User: I have a 92-residue minibinder modelled against a DUF1579 domain-containing protein from Ferrimonas, possibly one domain of a longer chain. I want to learn what makes a binder better here.
Target sequence: MRAMVLLWLCSFSLSAELAPAFEPLAPMVGKTWRGEFSNSTPERPMVDISTWEEALQGQAVRIRHSLNQGEYEGETFIVYNKALEELEFFYFTTAGFYTRGQVTFEGDTMISHETVTGSEQGITEVKAEVRLLPDGSMAHQAYYLQNGEWVKGHAAEYRAIEP
Starting design: EVKSFFEYNDEEYDKEMKFFLKILEKEFGELDEETKEMLRKLMKKAKKGKKARKLLARLMIFASLFPTSKESFKKLLKEILDEVDKIEEEER

The predicted pose of the binder on its target:
Amino acid sequence: MRAMVLLWLCSFSLSAELAPAFEPLAPMVGKTWRGEFSNSTPERPMVDISTWEEALQGQAVRIRHSLNQGEYEGETFIVYNKALEELEFFYFTTAGFYTRGQVTFEGDTMISHETVTGSEQGITEVKAEVRLLPDGSMAHQAYYLQNGEWVKGHAAEYRAIEP
Amino acid sequence: EVKSFFEYNDEEYDKEMKFFLKILEKEFGELDEETKEMLRKLMKKAKKGKKARKLLARLMIFASLFPTSKESFKKLLKEILDEVDKIEEEER
Repeated sequence: MRAMVLLWLCSFSLSAELAPAFEPLAPMVGKTWRGEFSNSTPERPMVDISTWEEALQGQAVRIRHSLNQGEYEGETFIVYNKALEELEFFYFTTAGFYTRGQVTFEGDTMISHETVTGSEQGITEVKAEVRLLPDGSMAHQAYYLQNGEWVKGHAAEYRAIEP
Repeated sequence: EVKSFFEYNDEEYDKEMKFFLKILEKEFGELDEETKEMLRKLMKKAKKGKKARKLLARLMIFASLFPTSKESFKKLLKEILDEVDKIEEEER
């Protein structure tokens, strides 16, 4: 009898911050991530500060990007579509394009499949892979569907930092 | 920490512009004269104008993050330069 009450109390405590559908994202959320892009050089640094946080009282995950202290910014909402039982992805940028799509998981890899609106480069879709590695770093790789062909896009390696 | 392009002094700005032109030449080969003229004009305006510098930063980051054809780059550059010209008209 007492053990069931204790389990019930632990359950209430554990569910307060994110809705269950977002559980696979939990290791990344509540952190600020510093990512250096693979094309970064001392002459042209390419560094992103990405904040992943719970939003809308646990009904969304919000990701804010600031590349090189605001040279490029992006904001993502990941939400749960109850009717389709899918995580949906919405991404807005200072570059004047936006994307929407779905998030799936293959093992410890988060995959976003995105349709692009407003690209002047002929990019119509994005596939992004985000993997949390055993050392606690987060690897990101993008692929672009450009003029009917998939091309390898930018990549970055992120580490958690103090806010 | 990465210093923001918006905080570059004139020497840092000129160095960055030379580097960016080198990247463009590597990516696209020789640019046509219209594109070169538009770039020269935008870079001159963005050296002193904060709004123009923000728009130039958009162009530079866009080319760095996303695969961009020479044709798409020229189109975006033209749109940005038109926007800068409108800003300058309004400031007169």
How does the starting design sit?

Advisor: Both structures and outcomes here are computed predictions; nothing was measured, so real binding remains unknown. In the model, the binder's helix 3 and the loop after it lie against target strands. Binder Ile61 and Leu65 pack among target Met46, Leu67 and Tyr72, with Leu65 also reaching Phe37 and His154. Binder Phe62 and Phe66 share target Phe97, and Pro67 packs on Tyr144 and Val151. At the binder's N-terminal loop, Val2 packs on Pro45, Val47 and Asn68, while Phe5 and Phe6 meet Glu71. On helix 1, Glu16 forms a salt bridge with target Arg44 and Phe19 packs beside it. Helix 4 lies near target Glu120 and Gln121. Each design below is compared with the current parent sequence, which is replaced only when a design ranks higher.

User: Take S4N + L65D first, one change in the N-terminal loop and one in helix 3. What happens?

Advisor: The design ranks lower, so the parent sequence stays. Ser4 has only slight contact with target Asn68, Gln69 and Glu71, whereas Leu65 packs on Phe37, Met46, Tyr72 and His154. Neither replacement has a reliably modelled position. A likely reason is that Asp65 puts a charge where a greasy side chain was packed, but the two changes were made together, so neither can be blamed alone.

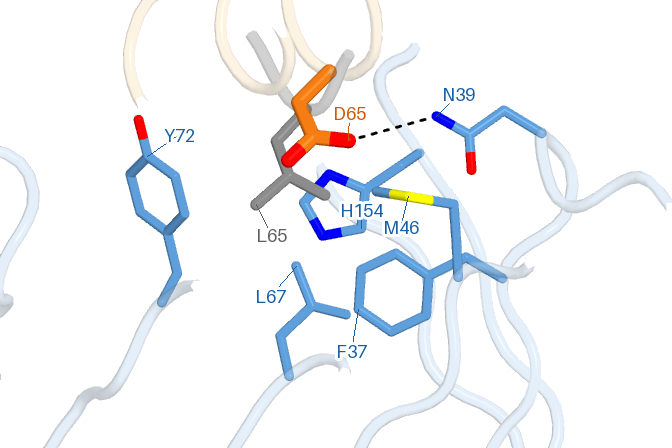
Close-up of L65D, with the old side chain gray, the new one orange and target residues Phe37, Asn39, Met46, Leu67, Tyr72 and His154 blue. Dashes in these pictures mark polar contacts in a single prediction; a bond that most other predictions lack is treated as absent in the text.

User: What about F5M, in the N-terminal loop?

Advisor: Predicted binding is weaker, and the parent sequence is kept. Phe5 packs on target Glu71 and also makes a backbone hydrogen bond to it. Met5 is not placed with confidence, so neither contact can be counted on. Perhaps the flexible Met holds this spot less well than the flat aromatic ring.

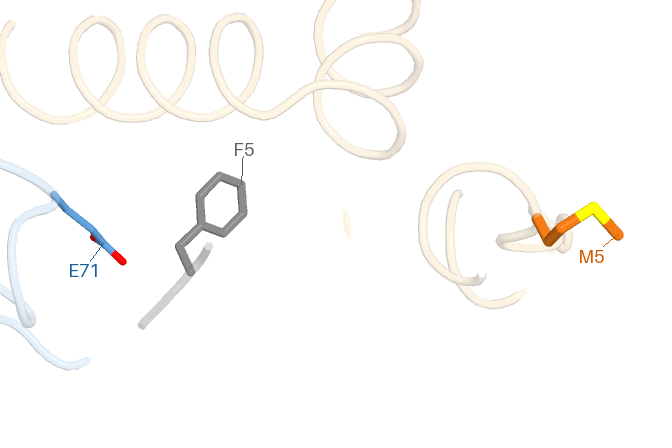
Close-up of F5M laid onto the earlier design's pose, with target residue Glu71.

User: And I23F, on helix 1?

Advisor: This design ranks higher and becomes the parent sequence. The contacts do not explain why: neither Ile23 nor Phe23 touches the target steadily, and the backbone hydrogen bond from Leu65 to target Tyr144 is even lost. The larger aromatic side chain may help the binder's own packing, but that is a guess.

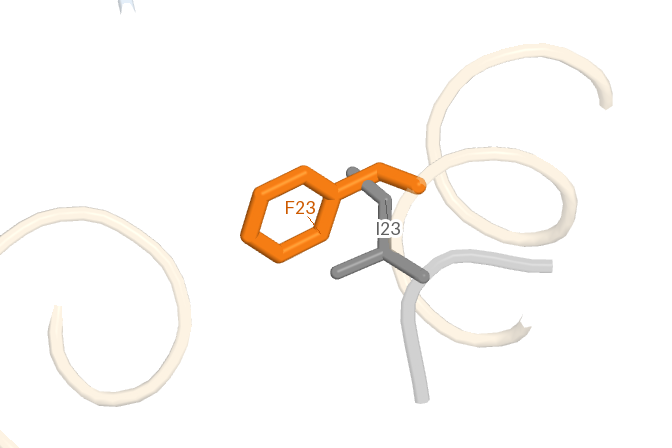
Close-up of I23F, where no target residue is near enough to be drawn.

User: With Phe23 in place, how does V2S do at the start of the chain?

Advisor: It is predicted to be tolerated, ranking about level with the parent sequence, which stays. Val2 packs on target Pro45, Val47 and Asn68 and makes a backbone hydrogen bond to Gln69; Ser2 keeps only a light touch on Gln69. The small, polar Ser gives up greasy contact, yet the ranking hardly moves, which suggests that this edge contributes little.

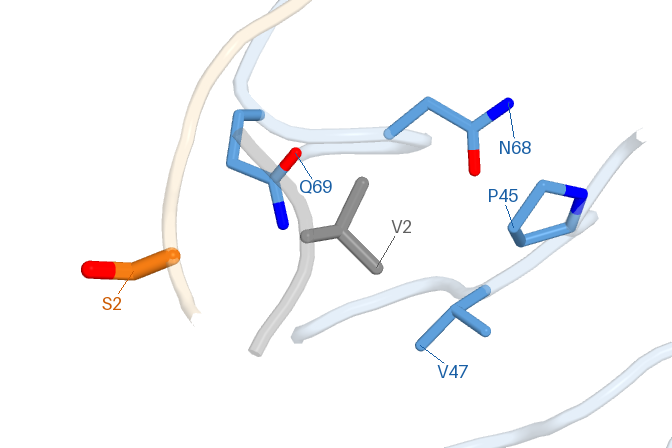
Close-up of V2S, with target residues Pro45, Val47, Asn68 and Gln69.

User: Next is F19R, on helix 1.

Advisor: This one is also about even, so it is not carried forward. Phe19 packs on target Glu43. Arg19 packs on Arg44 instead, bringing two positive charges close together. Elsewhere, binder Ser72 gains a hydrogen bond to the backbone of target Glu120, and Lys75 gains a salt bridge with Glu120. Those gains may offset the like-charge contact.

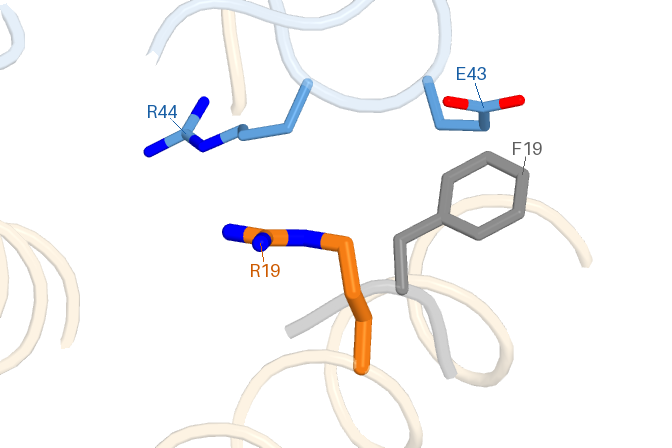
Close-up of F19R, with target residues Glu43 and Arg44.

User: Now F6Y + I61K, one change in the N-terminal loop and one in helix 3.

Advisor: The pair is predicted to be strongly damaging, and the parent sequence stands. Phe6 packs on target Glu71, and Ile61 packs on Glu71 and Tyr72; neither new side chain settles into a dependable position. Lys61 could in principle attract Glu71, but no such contact is confidently modelled. The loss of greasy packing at 61 is a plausible cause, though the pair does not separate the two effects.

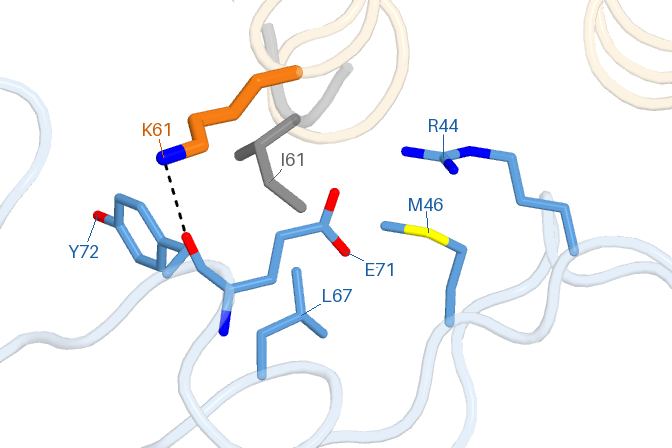
Close-up of I61K, with target residues Arg44, Met46, Leu67, Glu71 and Tyr72.

User: What does F66D do, in the loop after helix 3?

Advisor: Predicted binding is much weaker, so the change is dropped. Phe66 packs on three target aromatics, Tyr72, Phe97 and Tyr144. Asp66 has no trustworthy placement there, probably because a small charged group cannot replace an aromatic ring in such company.

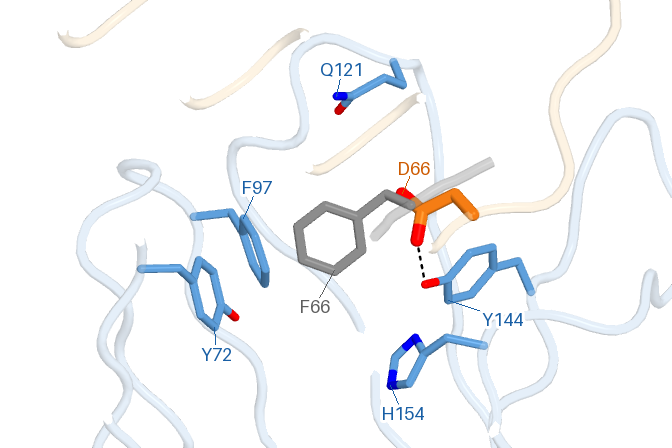
Close-up of F66D, with target residues Tyr72, Phe97, Gln121, Tyr144 and His154.

User: And I61E + E79I, on helices 3 and 4?

Advisor: The design ranks far lower, and the parent sequence is unchanged. Ile61 packs on target Glu71 and Tyr72, while Glu79 sits near Glu120, a like charge. Removing that second clash does not rescue the pair, and neither new residue is confidently posed. Glu61 would bring a negative charge towards Glu71, a likely problem, although the changes were not tested apart.

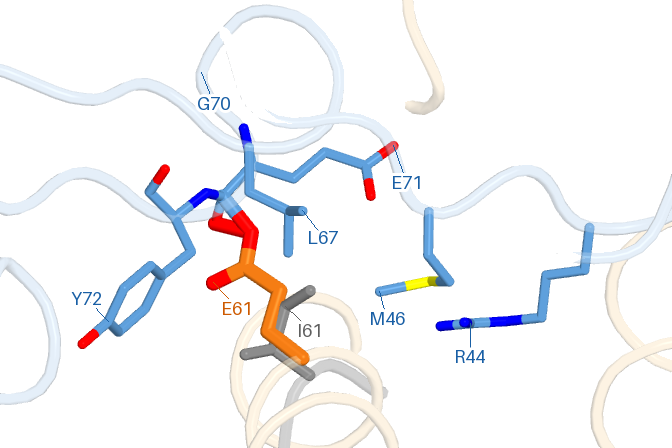
Close-up of I61E, with target residues Arg44, Met46, Leu67, Gly70, Glu71 and Tyr72.

User: How about L76M, on helix 4?

Advisor: It ranks lower and is left behind. Leu76 only grazes target Glu120, and Met76 only grazes Gln121. Meanwhile, binder Ser64 gains a hydrogen bond to Arg44, and Leu65 gains packing on Leu67 and His154. On contacts alone the design looks no poorer, so the drop is unexplained.

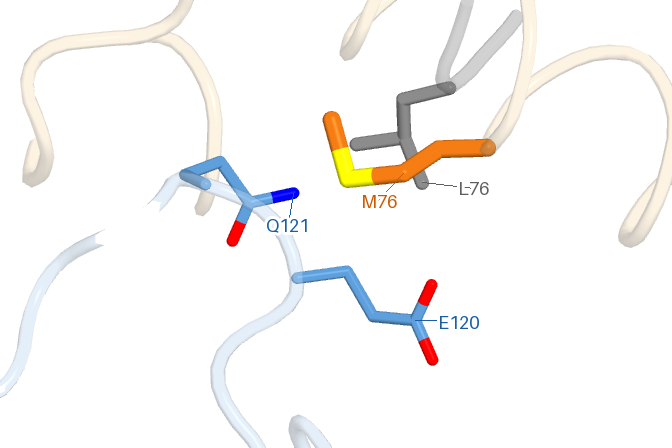
Close-up of L76M, with target residues Glu120 and Gln121.

User: What of F62Y + F66M, one in helix 3 and one in the loop that follows?

Advisor: Predicted binding is weaker, and the parent sequence remains. Phe62 packs on target Ala95 and Gln121, and Phe66 on Tyr72, Phe97 and Tyr144. The model is unsure where both replacements go. Losing the ring at 66 may matter, but Tyr62 arrived with it and could share the cost.

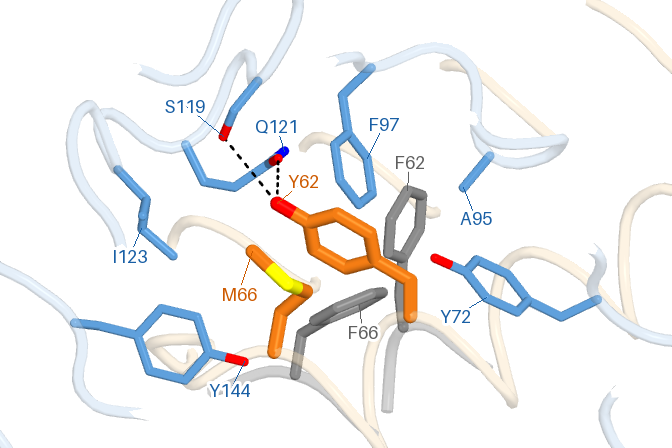
Close-up of F62Y and F66M, with target residues Tyr72, Ala95, Phe97, Ser119, Gln121, Ile123 and Tyr144.

User: Try L65E, alone in helix 3.

Advisor: This change is predicted to be severely damaging, so Leu65 stays. Leu65 packs on target Phe37, Met46 and Tyr72, and Glu65 shows no reliable contact in its place. A negative charge probably suits this greasy surface badly.

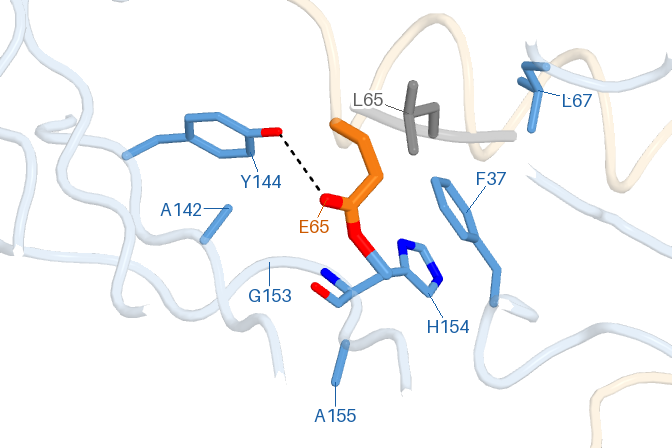
Close-up of L65E, with target residues Phe37, Leu67, Ala142, Tyr144, Gly153, His154 and Ala155.

User: And E16Q, on helix 1, facing Arg44?

Advisor: It is predicted to be advantageous and joins Phe23 in the new parent sequence. That is surprising, since Glu16's salt bridge with target Arg44 gives way to Gln16's light touches on Glu43 and Arg44. Elsewhere, Ser64 gains a hydrogen bond to Arg44 and Pro67 gains packing on Ile123 and Gln146, while Phe5 loses its packing on Glu71. Dropping a negative charge near Glu43 may help, but the contacts do not settle it.

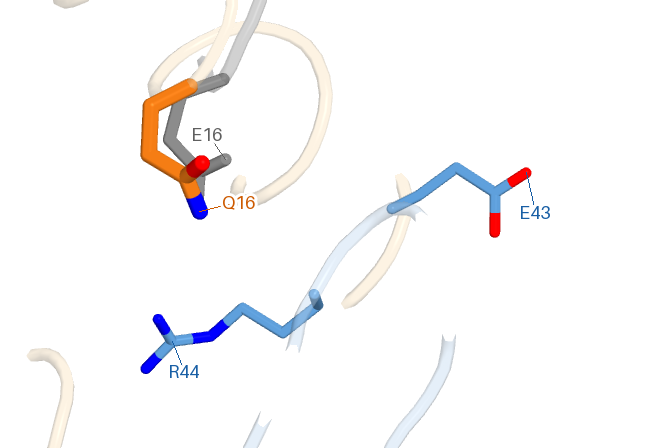
Close-up of E16Q, with target residues Glu43 and Arg44.

User: From that parent, what does P67G do, in the loop after helix 3?

Advisor: The design ranks lower and is not kept. Pro67 packs on target Ile123, Tyr144, Gln146 and Val151, with backbone hydrogen bonds to Gln121 and Gln146. Gly67 merely brushes Gln146. Phe62 also loses packing on Ala95, and Thr68 its hydrogen bond to Gln121, though Leu76 gains packing there. Gly has no side chain to fill the space, which probably accounts for much of the loss.

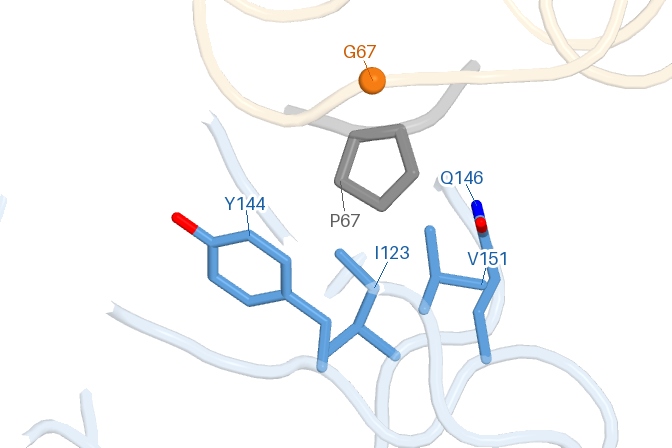
Close-up of P67G, with target residues Ile123, Tyr144, Gln146 and Val151.

User: Then F6L + L65I, pairing the N-terminal loop with helix 3?

Advisor: Predicted binding is weaker, so the parent sequence holds. Phe6 packs on target Gly70, while Leu6 only skims Glu71. Ile65 keeps Phe37 and Tyr72 and trades Met46 for Leu67 and His154. Other contacts shift both ways: Phe5 regains its backbone hydrogen bond to Glu71, but Pro67 loses packing on Ile123. Ile is as greasy as Leu, so its different shape may be at fault, but the pair leaves this open.

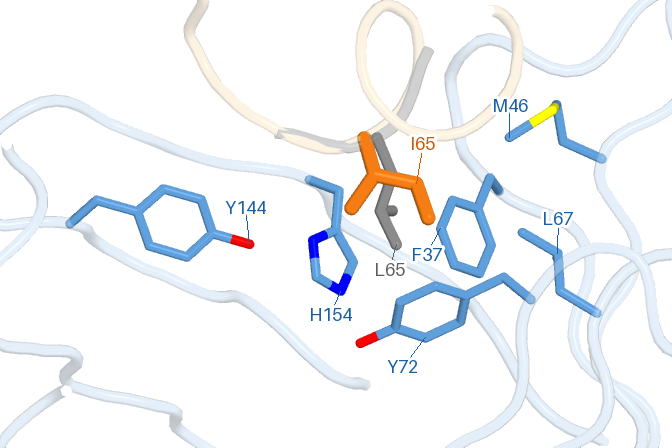
Close-up of L65I, with target residues Phe37, Met46, Leu67, Tyr72, Tyr144 and His154.

User: What about F66L, by itself?

Advisor: It ranks lower, and Phe66 is retained. Phe66 packs on target Tyr72, Phe97 and Tyr144; Leu66 keeps only Tyr144. Nearby, Phe62 loses Ala95 and Leu65 loses Tyr72. Leu is greasy but smaller and not aromatic, so it probably cannot cover the same surface.

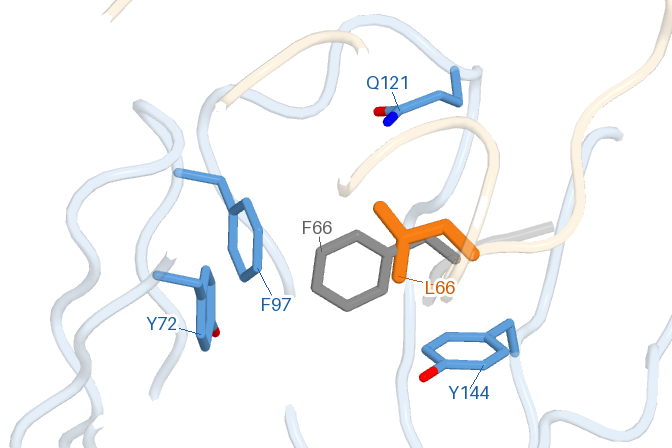
Close-up of F66L, with target residues Tyr72, Phe97, Gln121 and Tyr144.

User: And A57I, on helix 3?

Advisor: The change is predicted to be tolerated, with no real shift in rank, and the parent sequence stays. Ala57 hardly meets target Glu71, whereas Ile57 packs on it, and Phe5 regains its own contacts there. Against that, Phe62 leaves Ala95 for Glu120, and Ser64 loses its hydrogen bond to Arg44. The gains and losses may simply cancel.

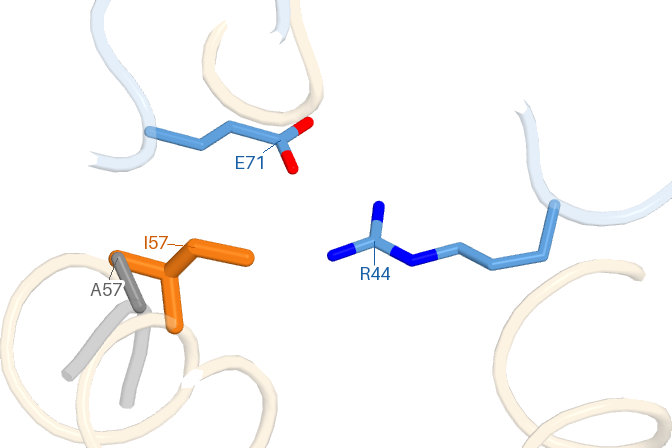
Close-up of A57I, with target residues Arg44 and Glu71.

User: How does F6A fare, in the N-terminal loop?

Advisor: It performs about as well as the parent sequence and is not carried forward. Phe6 packs on target Gly70; Ala6 has no steady contact. Phe5 regains its backbone hydrogen bond to Glu71 and Phe19 packs on Arg44, while Arg58 loses Ala95. The ring at 6 therefore seems to add little.

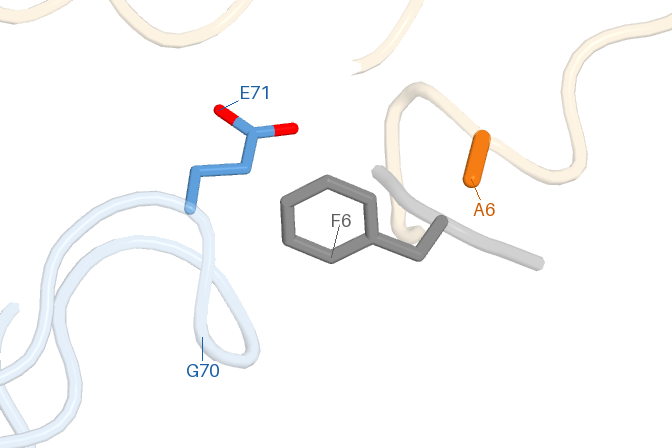
Close-up of F6A, with target residues Gly70 and Glu71.

User: Now S64E + T68I, at helix 3 and the loop beyond it.

Advisor: This design ranks far higher and becomes the parent sequence. Ser64 packs on target Met46 and hydrogen-bonds to Arg44; Glu64 instead packs on Arg44 and forms a salt bridge with it. The backbone hydrogen bond from 64 to Asn39 remains, and one to His154 is added. At 68, Thr's hydrogen bond to Gln121 is replaced by Ile's packing on the same residue. Opposite charges at 64 and Arg44 offer a likely reason, but the two changes share the credit.

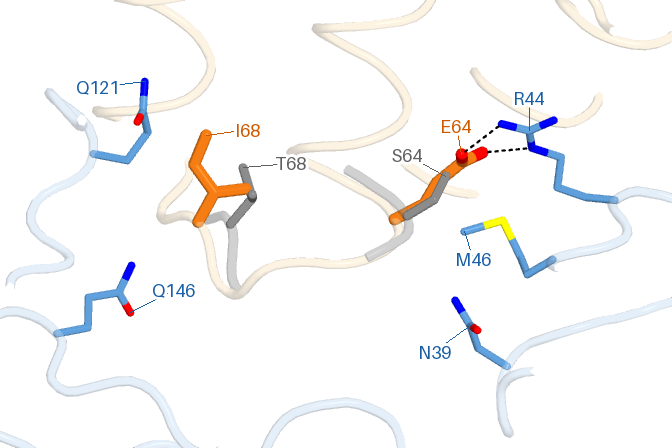
Close-up of S64E and T68I, with target residues Asn39, Arg44, Met46, Gln121 and Gln146.

User: So which design comes out on top, and what does it carry?

Advisor: That latest one is the best overall, and it ranks far higher than the starting design. It carries E16Q + I23F + S64E + T68I.
Final design: EVKSFFEYNDEEYDKQMKFFLKFLEKEFGELDEETKEMLRKLMKKAKKGKKARKLLARLMIFAELFPISKESFKKLLKEILDEVDKIEEEER

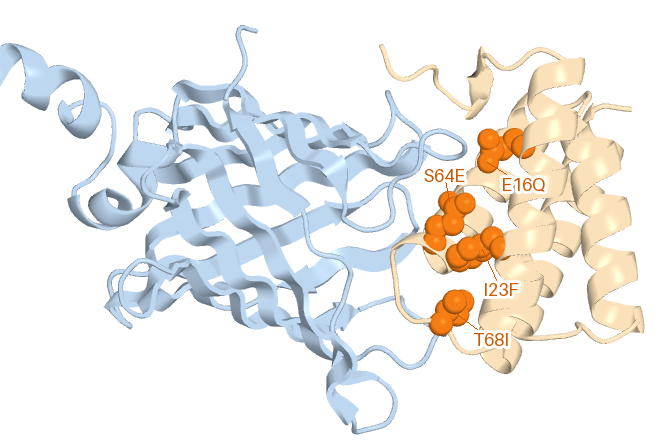
The whole final complex, with the target pale blue, the binder pale orange and the changed side chains at 16, 23, 64 and 68 as orange spheres.

User: What does this target want from a binder, then?

Advisor: The predictions favor a greasy, partly aromatic core from helix 3 and the loop after it. Position 66 wants Phe: Asp, Leu and, in a pair, Met all rank lower against target Tyr72, Phe97 and Tyr144. Position 65 wants Leu; Glu alone is severely damaging, and Asp and Ile also rank lower, each within a pair. Ile61 looks worth keeping, since Lys and Glu both accompany large losses, though never alone. Pro67 is favored over Gly, and Phe5 over Met.

Charge belongs at the rim, matched to its neighbor. Glu64 facing target Arg44 is part of the largest gain, alongside Ile68 on Gln121. Yet a salt bridge is not automatically worth having: giving up the one from Glu16 to Arg44 ranks higher. Positions 2, 6, 19 and 57 look forgiving, as Ser, Ala, Arg and Ile respectively change little there.

What to avoid is a charged side chain at 61, 65 or 66, or a trimmed one at 66 or 67. Contacts are also an incomplete guide: Phe23 helps and Met76 hurts for reasons they do not show.